# Side-chain replacements in a minibinder for an acyl-CoA thioesterase

The target is a YbgC/FadM family acyl-CoA thioesterase from Acidobacteriaceae.

Target sequence: MTDRDRVLEQGYAETRVRVRYAETDQMGVVYHANYLVWFEVGRVEMMRQLGLDYKDMERDEGALIAVVEATARYKAPARYDDELVIRTRLANVRASILRFKYEVLRVADETLLCEGETVHLVVGRDMRRRMLPERYIEQFGPLMLRMVKAEPS

Starting binder: SEGINRAARGAVATLAKYLNDPNGQAIVTRAAELLGRLLEDDSGRESRRVIRSINAAIIRYILENIDDPENEPAQLAREIYERAEPIFEAAIR

In silico complex, binder last:
Amino acid sequence: MTDRDRVLEQGYAETRVRVRYAETDQMGVVYHANYLVWFEVGRVEMMRQLGLDYKDMERDEGALIAVVEATARYKAPARYDDELVIRTRLANVRASILRFKYEVLRVADETLLCEGETVHLVVGRDMRRRMLPERYIEQFGPLMLRMVKAEPS
Amino acid sequence: SEGINRAARGAVATLAKYLNDPNGQAIVTRAAELLGRLLEDDSGRESRRVIRSINAAIIRYILENIDDPENEPAQLAREIYERAEPIFEAAIR
């Protein structure tokens, strides 16, 4: 079973990270802004697991996925050396807008630490809006159709 | 090869008729059969390219009409997609 097959079957991608000392704050917990970085880690890895070489798509399609909105809801603290899993889903696609949802859990006890969403606009190198490229439709399409059908949770 | 190109054009023509024909069930079955034959004929990159383009076109059409639940062509496009999904996935790999 390929990574793509697994993501399509379960509806999300998983990415593991370990909390580094530099990611914690004076209170001894992960500083909240690091979750936004982890959302990006999960999103890029999801693309890779689906078979998207992000660098090639930018080069060949001239299409960029610019973040225009990010939301995080913090449920419980993470601490130095916790192992986390980031679950990334494609939540919606409409025209040139992509929406991703995230859950960050601690591996040891499966505690939900953070959930969130990012909204992206597909743009060209001139930062002008453009249509979702064929390569994106090809690779994300099955998720777009399945996740929309399975909403609302 | 000429046989593959003809089969690819036939599949595209069938899809176009599907989008405009209210009797979609027979068309769904036929489109899936034609796409399956095209994929099994592994004689060149052009056949895979055509299958991948049909895949993207179908998905895009469904997404463009997602807010209209009574759009019969979009409902039928989704039925074609679901039946042909293994074929599309094989062409993507």

All structures and binding effects here are computed, and none has been tested experimentally.

## Trial 1: R6A

Relative to the starting design, R6A makes an equivalent predicted binder, so it is set aside. Position 6 lies in the binder's first helix, where neither arginine nor alanine keeps contact with the target. The long, charged side chain appears dispensable.

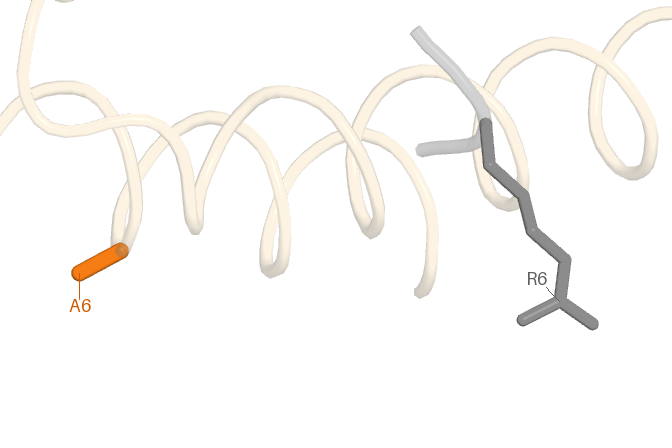
R6A, with the old binder overlaid on the new pose and no target residue near enough to draw; close-ups show old side chains in gray, new ones in orange and target residues in blue. Here and below, any dashes link polar atoms that lie close in one sampled model; the text goes by what most predictions agree on, which may be fewer bonds.

## Trial 2: N20E

The N20E variant's predicted affinity sinks below the running best. N20 sits in a binder loop with no lasting target contact, yet with glutamate there the complex cannot be modeled reliably. The contacts offer no explanation.

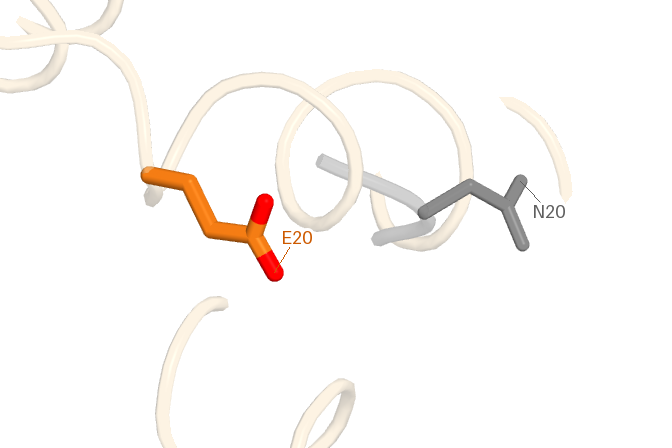
N20E overlaid on the earlier design's pose, with no target residue near enough to draw.

## Trial 3: A56F/I59Y

The computed outcome of A56F/I59Y is a loss of binding. Both positions are on binder helix 3, where A56 rests against target E134 and I137, and I59 against target I137 and G141. The variant has no dependable pose. Small residues and glycine let helices approach closely, so I suspect crowding by one or both rings.

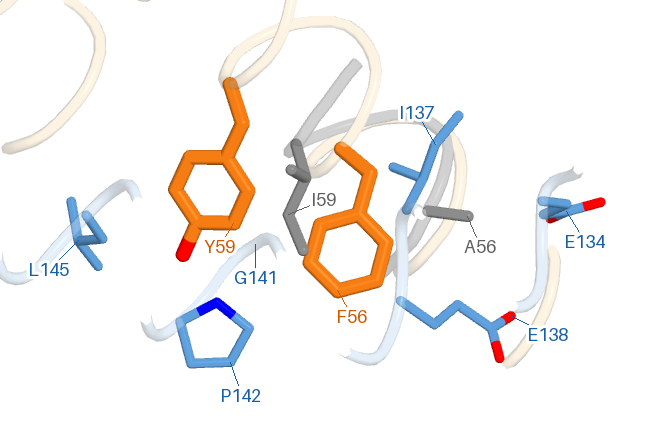
A56F/I59Y with target E134, I137, E138, G141, P142 and L145.

## Trial 4: E46M/R78W

E46M/R78W leaves the modeled complex about as stable as before and is not kept. Binder loop position 46 stays off the target. On binder helix 4, R78 only grazes target L145 and K149, whereas tryptophan lies against target L145 and V148. An indole suits those nonpolar side chains, but the pair brings no net benefit.

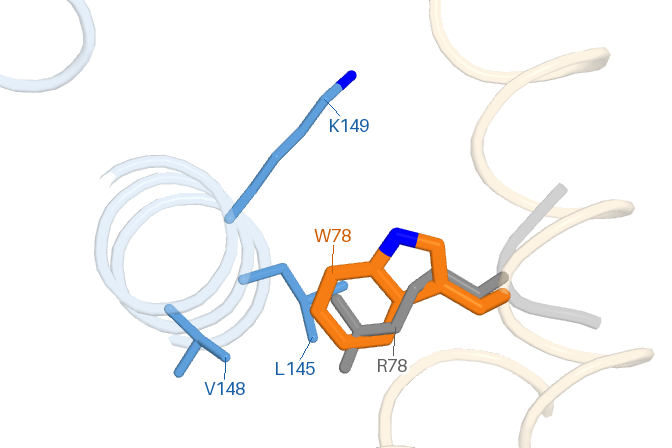
R78W with target L145, V148 and K149.

## Trial 5: A16E/R78Y/I87L

Against the running best, A16E/R78Y/I87L gives a poorer predicted binder, with no well-defined pose. Binder A16 in helix 1 and I87 in helix 4 have no persistent target contacts to lose, and R78 has only its glancing ones. Glutamate could disturb the binder's own fold, but the three replacements cannot be separated.

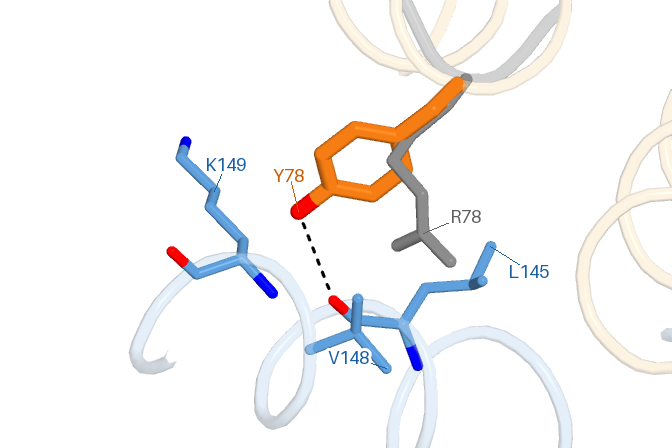
R78Y with target L145, V148 and K149.

## Trial 6: N55G/A56G/E85K

The expected affinity of N55G/A56G/E85K falls below the running best, and its placement is uncertain. In the starting complex, binder N55 brushes target E138, A56 meets target E134 and I137, and E85 on helix 4 forms a salt bridge with target R146. Adjacent glycines may loosen helix 3, while lysine would face a like charge. Either could contribute.

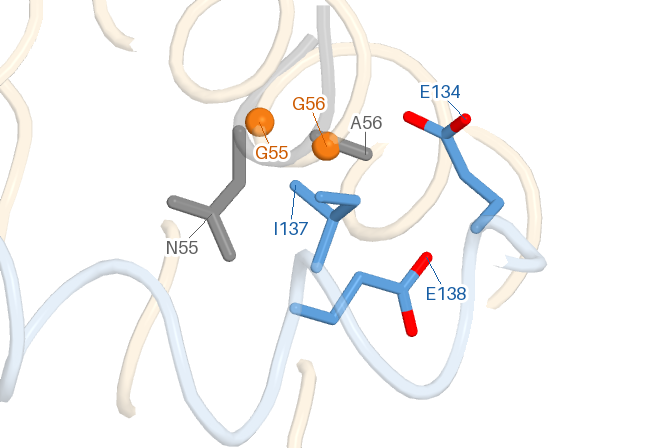
N55G/A56G with target E134, I137 and E138.

## Trial 7: E82K/E89D

E82K/E89D produces no real change in predicted binding and is left behind. On binder helix 4, the salt bridge from E82 to target K149 disappears, and the one from E89 to target R4 dwindles to a faint contact with the shorter aspartate. These ion pairs seem to contribute little, perhaps because water competes for the charges.

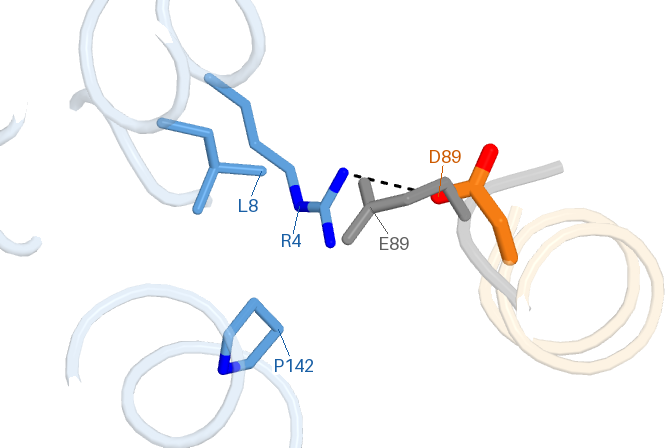
E89D with target R4, L8 and P142.

## Trial 8: A56H

A56H destabilizes the modeled complex, leaving no trustworthy pose. This time the effect belongs to binder position 56 alone. Alanine's methyl group fits against target E134 and I137, and I infer that there is little room for more. That reading also fits the earlier variants: phenylalanine would crowd the site, while glycine would give up the methyl contact and weaken the helix.

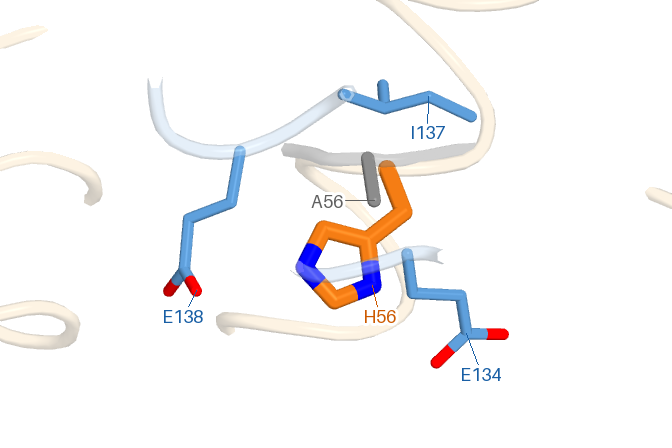
A56H with target E134, I137 and E138.

## Trial 9: S53F/E85H

S53F/E85H makes the design a poorer predicted binder than the running best, and its binding mode is unresolved. Binder S53 on helix 3 only skims target E134, so phenylalanine would bring bulk beside an acidic group. Histidine at binder position 85 removes the charge that pairs with target R146. Both variants lacking E85 lose ground, but neither isolates it.

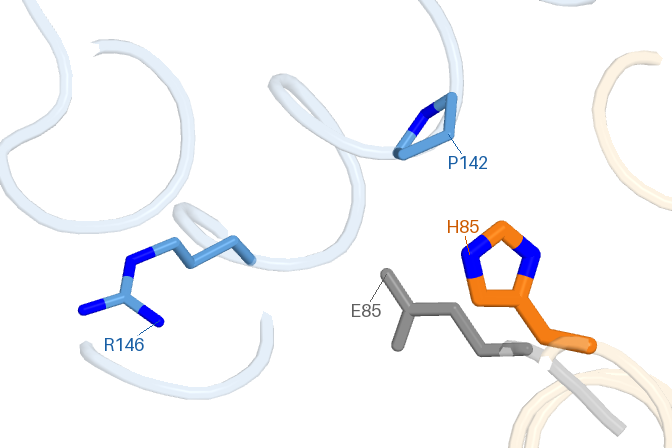
E85H with target P142 and R146.

## Trial 10: R78Q/R93W

For R78Q/R93W, computed affinity drops below the running best, and the model settles on no clear pose. Binder R78 has only slight contact with target L145 and K149, while the C-terminal R93 forms a salt bridge with target D5. Tryptophan cannot make that bridge, though the loss could equally involve the glutamine or the new ring itself.

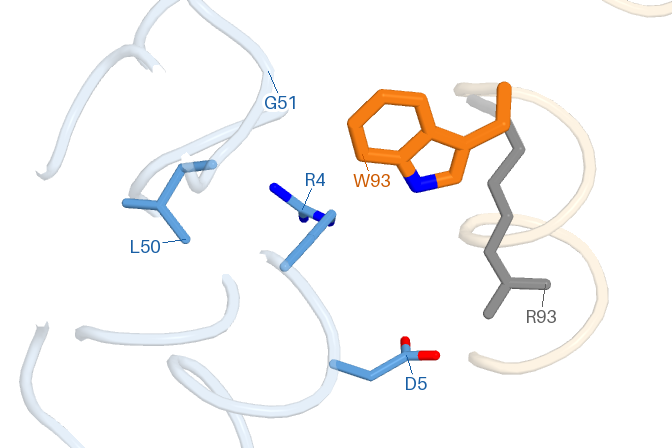
R93W with target R4, D5, L50 and G51.

## Trial 11: R52Y/L63R/R78Y

The predicted result of R52Y/L63R/R78Y is weaker binding, without a reliable pose. On binder helix 3, R52 lies against and pairs with target E138, despite the nearby positive charge of target R135, and L63 nestles against target M144 and L145. Driving arginine into that hydrophobic patch looks costly, but losing the salt bridge or placing tyrosine at binder position 78 may also matter.

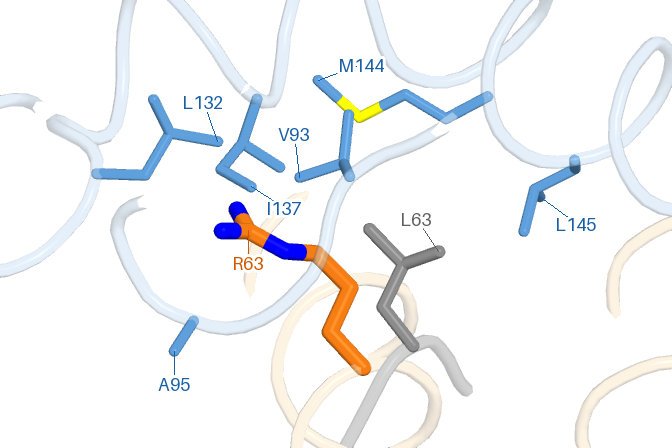
L63R overlaid on the earlier design's pose, with target V93, A95, L132, I137, M144 and L145.

## Trial 12: L15I/I59L/I87L

L15I/I59L/I87L stabilizes the predicted complex and becomes the running best. Only binder position 59 touches the target, where leucine keeps the contacts with I137 and G141 and adds P142. Moving the branch away from the backbone may fit this shallow surface better, although the replacements at 15 and 87 could help within the binder.

The gain comes even though binder R52 no longer lies snugly against target E138 and binder R93 loses its bridge to target D5.

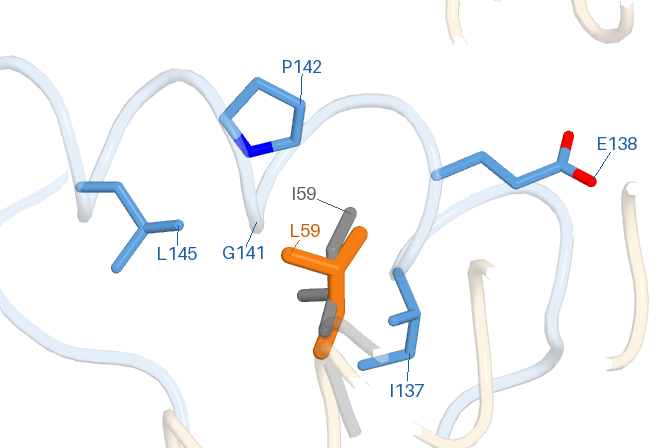
I59L with target I137, E138, G141, P142 and L145.

## Trial 13: A84Y

Relative to the running best, A84Y makes a better predicted binder and is carried forward. Neither alanine nor tyrosine at this position on binder helix 4 holds a target contact. The ring may brace the binder's helices, but the interface contacts do not account for the gain.

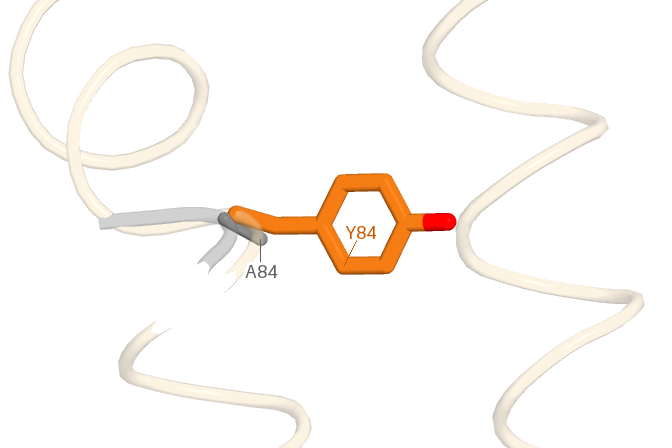
A84Y, with no target residue near enough to draw.

## Trial 14: T29Y/L59I/R78Y

With T29Y/L59I/R78Y, predicted affinity sinks far below the running best. Position 29 on binder helix 2 stays clear of the target. Restoring isoleucine at 59 keeps target I137 and G141 but trades P142 for L145. Binder R78 by now rests on target L145, and tyrosine adds target K149.

Elsewhere, binder E64 loses a hydrogen bond to the backbone of target A95, while binder R93 gains one to target T2 and recovers its bridge to D5. The new contacts evidently do not compensate. The result fits a preference for leucine at 59, but R78Y has also accompanied a loss each time, and neither is isolated.

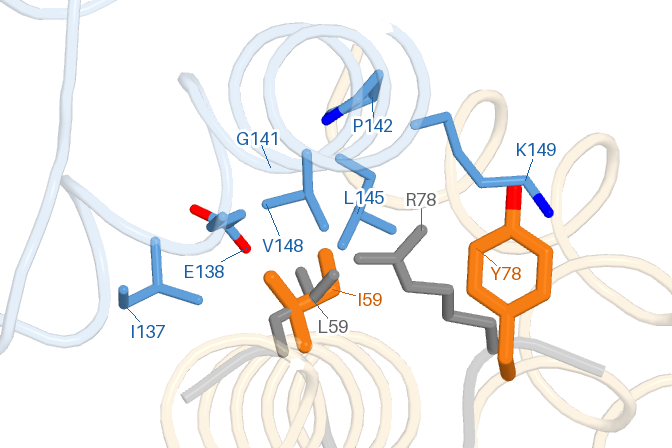
L59I/R78Y with target I137, E138, G141, P142, L145, V148 and K149.

## Trial 15: N20E

The outcome of N20E on the running best is essentially no change in computed binding, and it is not adopted. The binder's loop residue stays away from the target in both forms. Since the same replacement set back the starting design, its effect seems to depend on the surrounding sequence.

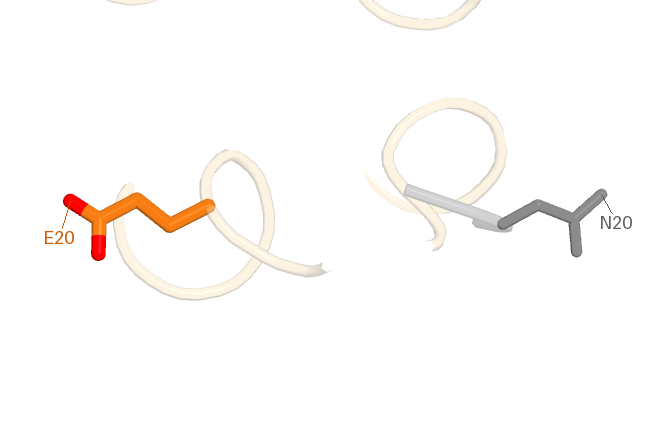
N20E, with the old binder overlaid on the new pose and no target residue near enough to draw.

## Trial 16: R6A/A32L

R6A/A32L greatly stabilizes the modeled complex and is kept. Neither binder position, in helices 1 and 2 respectively, contacts the target steadily before or after. R6A was neutral alone, which hints at A32L, perhaps through tighter packing within the binder. That test used the starting sequence, however, so the credit stays with the pair.

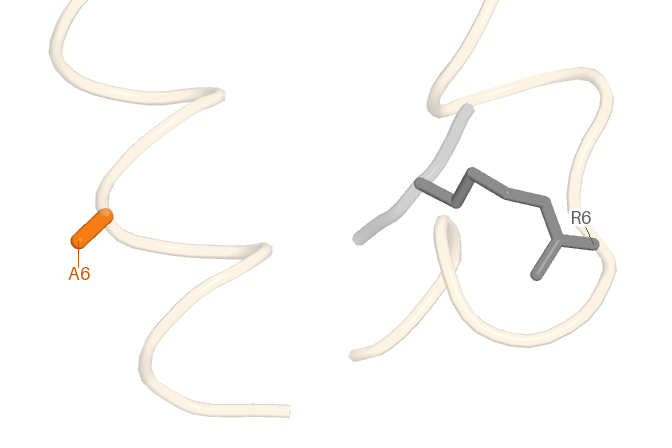
R6A, with the old binder overlaid on the new pose and no target residue near enough to draw.

## The best design and what the target favors

The best design carries R6A/L15I/A32L/I59L/A84Y/I87L. It is predicted to bind far better than the starting design, with a confidently modeled interface.

Final binder: SEGINAAARGAVATIAKYLNDPNGQAIVTRALELLGRLLEDDSGRESRRVIRSINAAILRYILENIDDPENEPAQLAREIYERYEPLFEAAIR

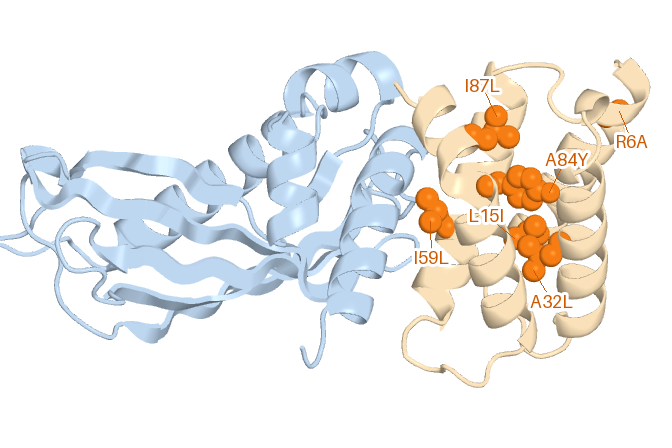
The final complex, with the target in pale blue, the binder in pale orange and side chains that differ from the start as orange spheres.

The predictions favor a closely fitting, largely nonpolar face on binder helix 3. This means alanine at 56 against target E134 and an aliphatic residue, probably leucine, at 59 over target I137 and G141. Binder L63 meets target V93 and M144, while I62 and Y81 cover target L145 and I66 reaches target V148.

Polar groups secure the target's loops. Binder R60 lies along target M131 and I137 and hydrogen-bonds to the L132 backbone. The backbone of binder L63 bonds to target R94, binder E64 bonds to the target A95 backbone, and binder D67 pairs with target R94.

Complementary charges complete the site: binder R52 pairs with target E138, which binder I92 also touches, and binder E82, E85 and E89 pair with target K149, R146 and R4. Of these, E82 and E89 look the most negotiable.

The models argue most directly against bulk at binder position 56. Combined replacements also suggest avoiding glycines in helix 3, a ring at 59, a charge at 63, tyrosine at 78 and removal of the acid at 85. Only one retained replacement touches the target, so the predictions favor preserving this face while refining the helices that support it.